Mutating a helical minibinder against FliJ

The starting design was a 64-residue minibinder that laid its first and third helices against the helices of the flagellar export protein FliJ from Breoghania. The structures, and the effect of each sequence change, were inferred from computation rather than measured.

Target sequence: MSDRLRQINRILKLQNQLHQLSEWMLVSLDRKNQTLMENQERVLVSLSGGDLALHDRFIRNASRRLKTIAAEQSQVIAARQSVEEGLQRQERMMEVTRRQLGRVEKDARAAEEKQQLTLVIDSVLTKREASLAQAPAAKLKHK

Starting binder: MLARRLKRIVRAVSDLIRESGNSDAAAVDRAYDALDESGDDDNEEGIEEAVSDLSPLLFRALIS

The predicted pose of the binder on its target:
Amino acid sequence: MSDRLRQINRILKLQNQLHQLSEWMLVSLDRKNQTLMENQERVLVSLSGGDLALHDRFIRNASRRLKTIAAEQSQVIAARQSVEEGLQRQERMMEVTRRQLGRVEKDARAAEEKQQLTLVIDSVLTKREASLAQAPAAKLKHK
Amino acid sequence: MLARRLKRIVRAVSDLIRESGNSDAAAVDRAYDALDESGDDDNEEGIEEAVSDLSPLLFRALIS
Repeated sequence: MSDRLRQINRILKLQNQLHQLSEWMLVSLDRKNQTLMENQERVLVSLSGGDLALHDRFIRNASRRLKTIAAEQSQVIAARQSVEEGLQRQERMMEVTRRQLGRVEKDARAAEEKQQLTLVIDSVLTKREASLAQAPAAKLKHK
Repeated sequence: MLARRLKRIVRAVSDLIRESGNSDAAAVDRAYDALDESGDDDNEEGIEEAVSDLSPLLFRALIS
């Protein structure tokens, strides 16, 4: 019983650690997306400004940067969705683990209560036997 | 940082599977090899792939 309970607690601890890693990955991907959005804004602002926006080579370089940013954004969005779907699967598995832990804990308490009752009954029976052994007058009357 | 934490988790999962007597050695080896290819780099794709491989192994250990 205690080995099974210890095993389930170890499984849940590791599941929590994997879940924390997936959460950190979401934060990292969200930060990367924010940086890409900021980079895109800077390029667009540079195209709105003054004399530099009139040069063909500047416009071609800006277009290439925007295409690169869009491609990276698409990759980040796809990765983020994959991580979210993985988190949902982890959470379902963790829910099953928590239910199993509850069942094993309940069984362990019931077993402990049964063992304590047995010890009390044995103690009462031992005291009754000792009392009967220490009453020699009752023993002598049966003669 | 994340890669190092994941490598520690893989080791703990391997220990748990071996202690339970249920051998998924090939699956554990595949997860470890994927991490070894990533090195210490915090590569989101490599880390997610390894997490995706490990989650079912832990669940399988629960129900075995």

On binder helix 1, L2, R5, L6, I9, A12 and L16 followed the target from W24 back to R10, where binder E19 formed a salt bridge. Helix 3 ran from E44, beside target S28 and L29, to L62, nestled among target I8, I11, T97 and Q100. All mutations below were in the binder, and each candidate was made from the running best, initially this design.

The first candidate was I9M/S20T/F59L, and its predicted interaction with the target suffered badly. M9 kept the isoleucine's contacts with target Q17, L18 and L21, and T20 settled against target Q7. However, L59 only grazed target M93 and V96, where phenylalanine had rested, and binder E44 and L58 lost target L29 and I11, respectively. The smaller side chain at 59 was a plausible cause, though it was not tested alone.

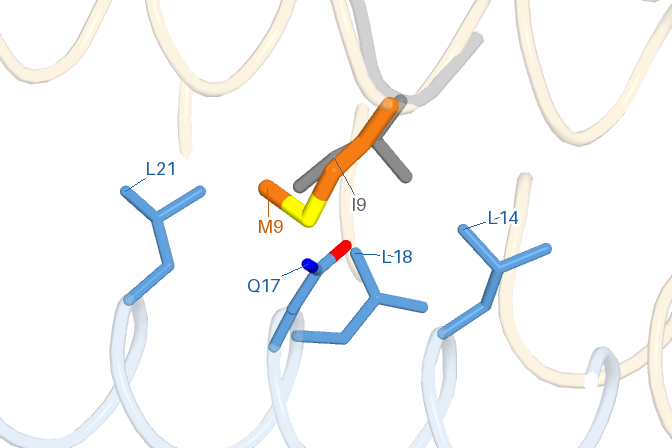
I9M beside target Q17, L18 and L21, with the old side chain gray, the new one orange and target residues blue. Dashes in these pictures mark polar contacts in a single prediction; the text follows the consensus of the predictions, so the two can differ.

Predicted affinity after E48Y/F59V/S64Q stood far below that of the running best. E48 had lain against target M25 and V83, F59 against target M93 and V96, and loop residue S64 had brushed target R4. The variant could not be placed reliably, so crowding by tyrosine and lost coverage from valine were only guesses.

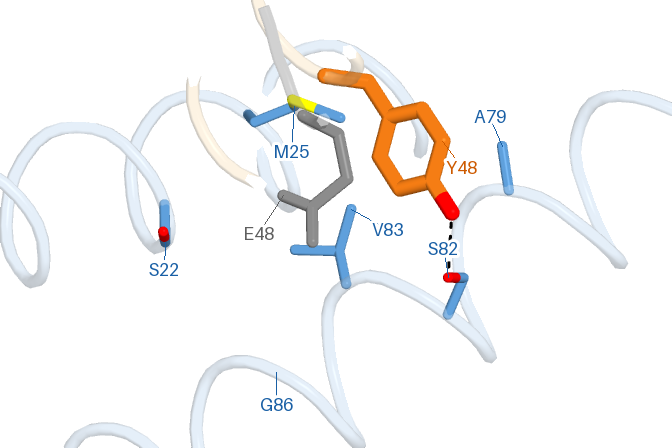
E48Y among target S22, M25, S82 and V83.

With I9M/L16I/L54F applied, contact with the target was expected to weaken sharply. The original side chains all met one target helix, along the stretch from R10 to L21, and no dependable pose emerged for their replacements. Each swap was hydrophobic for hydrophobic, suggesting that shape mattered along this strip too.

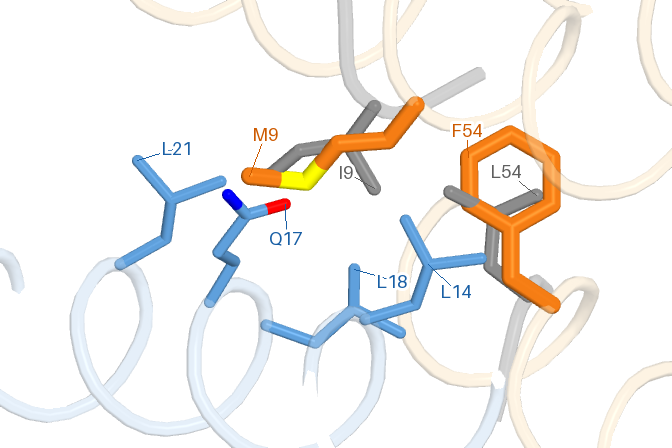
I9M and L54F near target L14, Q17, L18 and L21.

The modelled interaction between the target and the A61E variant was essentially unaffected. Alanine and glutamate both only skimmed target R4, Q7 and I11 from helix 3. Elsewhere, binder E44 gained a salt bridge to target K32, while binder L16 and L62 lost target I11. The mutation was not kept.

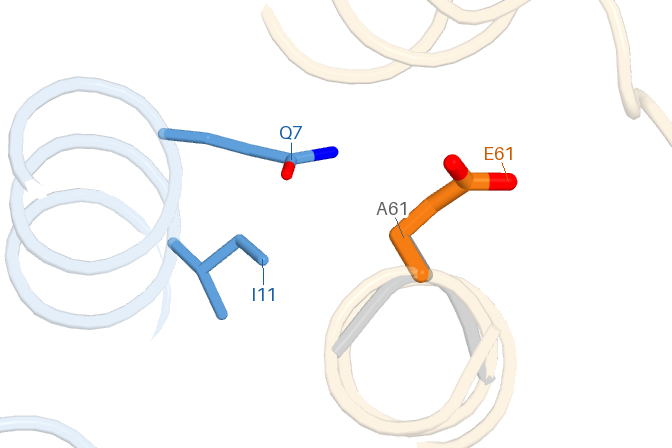
A61E next to target Q7 and I11.

Computed affinity after L62D fell far below that of the running best. Leucine had tucked its side chain among target I8, I11, T97 and Q100 while its backbone hydrogen-bonded to target R4. With aspartate, the binder had no trustworthy placement. A short, charged group probably could neither fill that largely nonpolar site nor repay the cost of shedding its water.

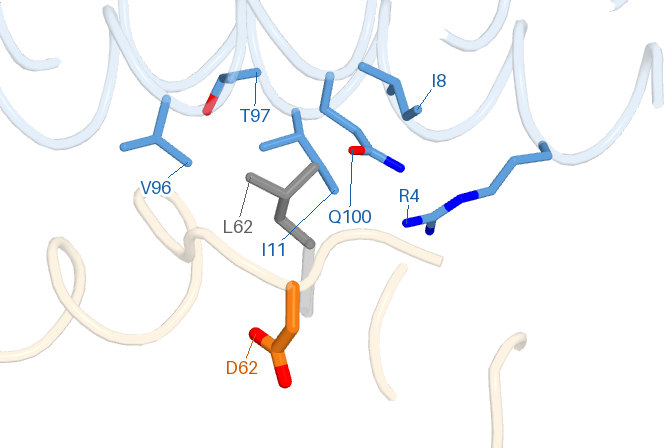
L62D laid onto the earlier design's pose, amid target R4, I8, I11, T97 and Q100.

When S52Y was applied, binding was predicted to weaken. This helix 3 serine had hardly reached target R89, whereas tyrosine lay against it. Aromatic rings often pair well with arginine, so the contacts did not explain the decline.

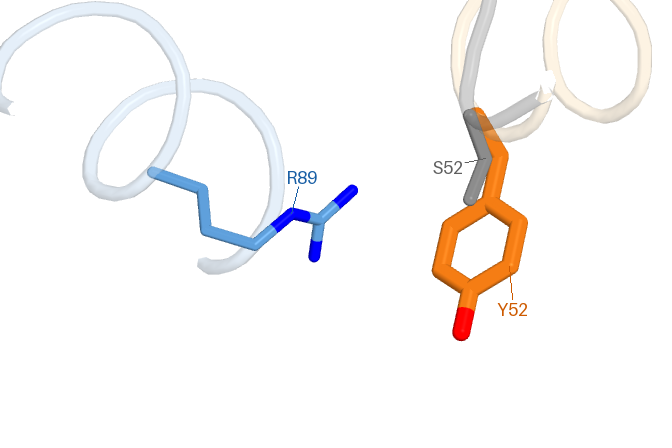
S52Y beside target R89.

For I9Y/I47M/V51L, the predicted interaction suffered heavily. I9 and V51 had both met target L18, and I47 had rested on target M25. The new arrangement was too uncertain to read. Replacing compact, beta-branched residues with longer ones may have overfilled the middle of the interface, but no single mutation could be blamed.

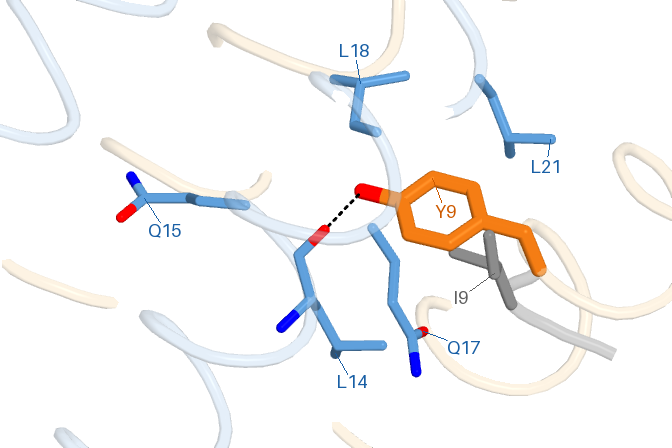
I9Y with target L14, Q17, L18 and L21.

Expected affinity after L6F/F59W/L62D was far lower than that of the running best. L6 had touched target L21, F59 and L62 had covered the patch around target V96 and T97, and the variant found no convincing pose. L62D had been enough for a large drop by itself, so this said little about the two larger aromatics.

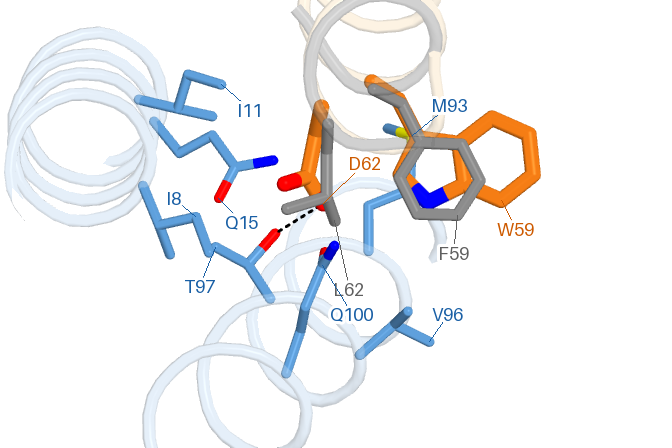
L62D and F59W near target I8, I11, M93, V96 and T97.

With E44I in place, binding was predicted to persist about unchanged. Glutamate had hydrogen-bonded to target S28 and leaned on target L29. Isoleucine gave up that bond but met both M25 and L29 of the target, apparently an even trade of polar for nonpolar contact. The starting design remained the running best.

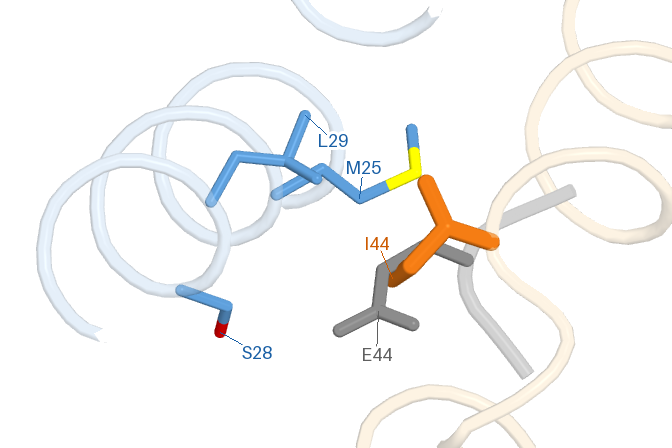
E44I beside target M25, S28 and L29.

The modelled interaction between the target and the I9L variant suffered. Leucine kept target Q17 and L18 but exchanged target L21 for L14. Binder A12 lost that same L14, and binder E44 and L58 lost target L29 and I11, respectively. Since the two side chains are isomers, moving the branch point seemed enough to disturb the seating of both helices.

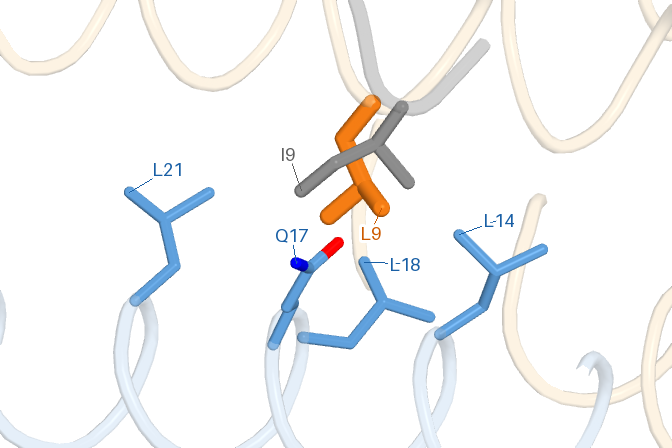
I9L among target L14, Q17, L18 and L21.

Predicted affinity after I9F/E19G/E44Y stood far below that of the running best. Its contacts could not be assigned with confidence. Glycine necessarily removed the salt bridge to target R10 and tends to destabilize helices, while the rings may have fitted poorly near target L18 and L29. Any of these could have contributed.

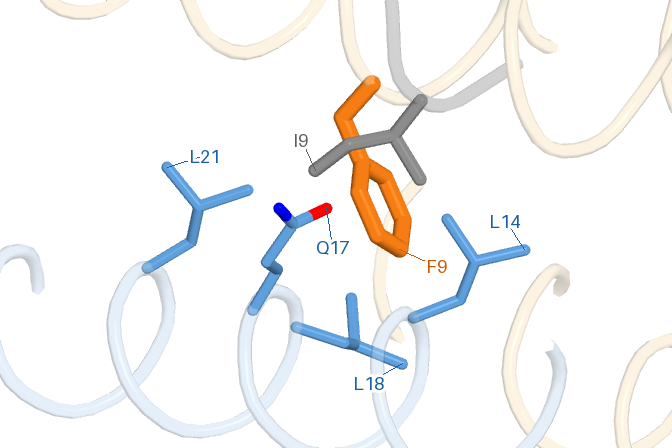
I9F near target L14, Q17, L18 and L21.

When E48N was applied, contact with the target was expected to strengthen. Asparagine preserved the glutamate's packing against target M25 and V83 and added a hydrogen bond to target S82. A shorter, neutral amide plausibly suited this partly nonpolar spot better than a carboxylate. Binder E44 also gained a salt bridge to target K32, although that had appeared with A61E without a net benefit. The E48N candidate became the running best.

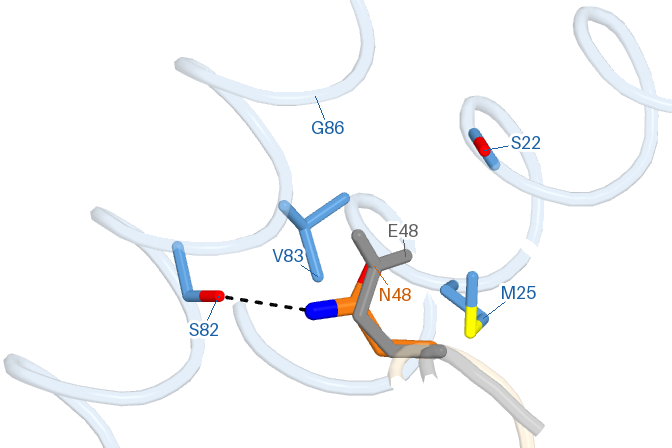
E48N among target M25, S82 and V83.

On this new background, E44I again left the predicted interaction about the same. Isoleucine lay against target M25 and L29, now at the cost of both the hydrogen bond to target S28 and the bridge to target K32. Those polar links looked replaceable, but E44 stayed.

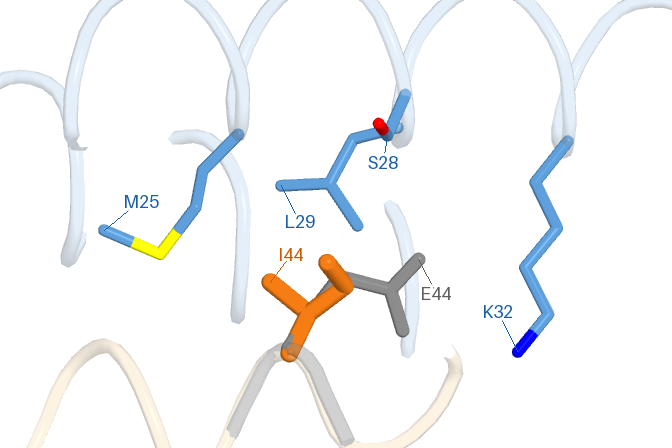
E44I with target M25, S28, L29 and K32.

Computed affinity after L2M stood roughly level with that of the running best. At the start of helix 1, methionine covered target L21 and W24 just as leucine had, so either nonpolar chain seemed adequate. The running best did not change.

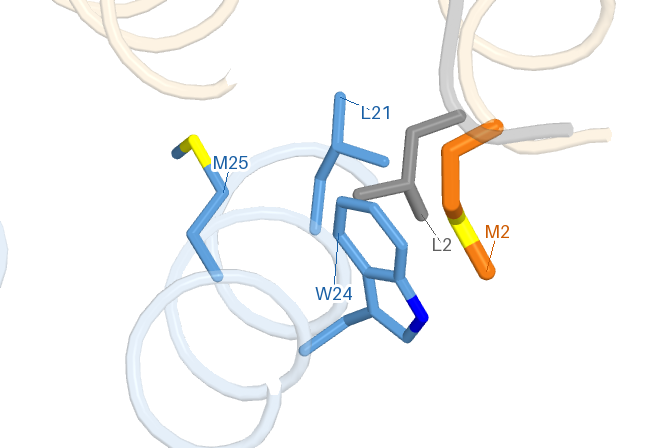
L2M beside target L21, W24 and M25.

With L16V/F59H/S64A applied, binding was predicted to weaken. V16 still met target R10 and I11, H59 still met target M93 and V96, and A64, like serine, only brushed target R4. Unchanged partners left the drop unexplained, though a smaller valine or a more polar histidine might have made the same contacts less favorable.

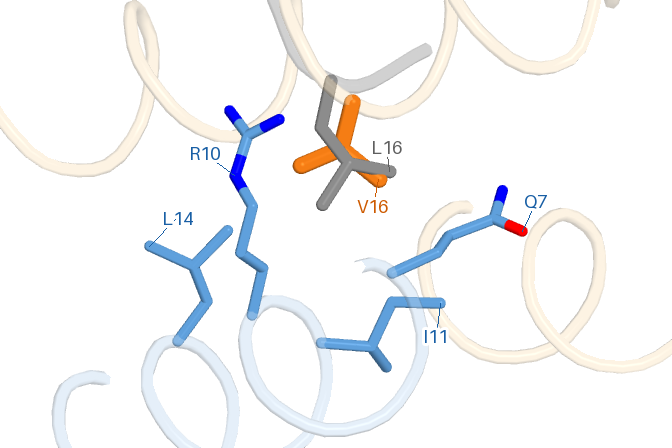
L16V near target Q7, R10, I11 and L14.

The modelled interaction between the target and the R5V variant was largely unaffected. Arginine had lain along target W24, and valine kept that contact while also reaching target L21. The added nonpolar contact perhaps only made up for losing arginine against the ring, and the mutation was not carried forward.

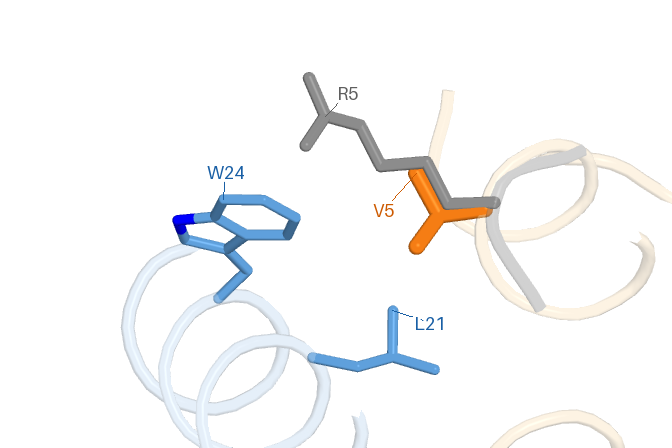
R5V next to target L21 and W24.

Predicted affinity after R5L/L58K/F59L dropped far below that of the running best. R5 had met target W24, L58 target I11, L14 and Q15, and F59 target M93 and V96. No reliable pose remained. Since position 5 had tolerated valine, the likelier causes were a charge in the mostly nonpolar site of L58 or the loss of the ring at 59.

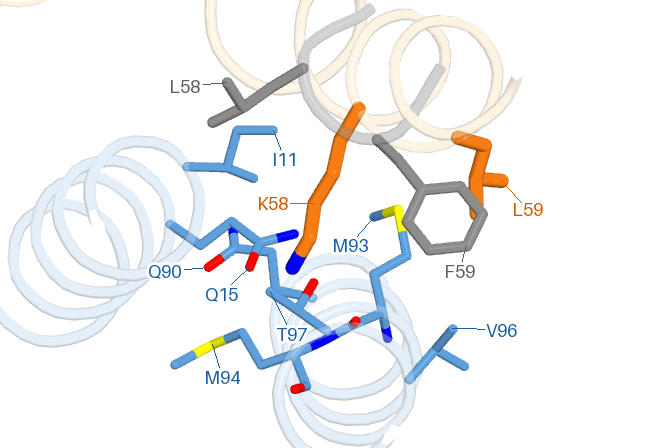
L58K and F59L laid onto the earlier design's pose, near target I11, Q15, M93 and V96.

When L2M/S14R/S52D was applied, contact with the target was expected to strengthen. D52 formed a salt bridge with target R89, which serine had scarcely reached. M2 added target M25 to L21 and W24, while position 14 on helix 1 had no consistent target contact before or after. The charge pair was the most tempting explanation, as L2M alone had changed little, but S52D was never isolated. All three mutations were kept.

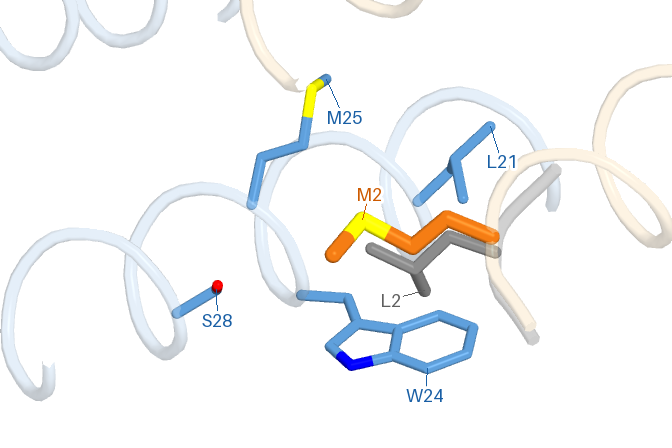
L2M among target L21, W24, M25 and S28.

The best design overall was therefore L2M/S14R/E48N/S52D, with a confidently modelled interface and predicted binding far better than that of the start.

Final binder: MMARRLKRIVRAVRDLIRESGNSDAAAVDRAYDALDESGDDDNEEGINEAVDDLSPLLFRALIS

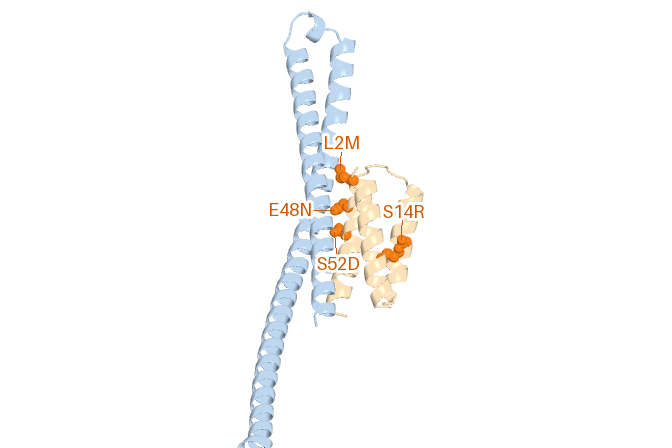
The whole final complex, with the target pale blue, the binder pale orange and the L2M/S14R/E48N/S52D side chains as orange spheres.

The predictions favored a closely fitted nonpolar core. On helix 1, that meant methionine or leucine at 2 by target W24, L6 by target L21, isoleucine at 9 by target L18, and A12 and L16 by target L14 and I11. On helix 3, it meant I47, V51, L54 and L58 along the same target helix, phenylalanine at 59 over target M93 and V96, and leucine at 62 between target I8 and T97. Single mutations supported I9 and L62 most directly, while the case for F59 rested on combinations.

Around that core, the predictions favored matched polar partners: a neutral amide at 48 for target S82 and, less certainly, acids at 52 and 19 for target R89 and R10. Binder positions 5, 44 and 61 tolerated the single swaps tried. What they disfavored was aspartate at 62, leucine at 9, tyrosine at 52, and combinations that reshaped or charged the core, even when every replacement was hydrophobic.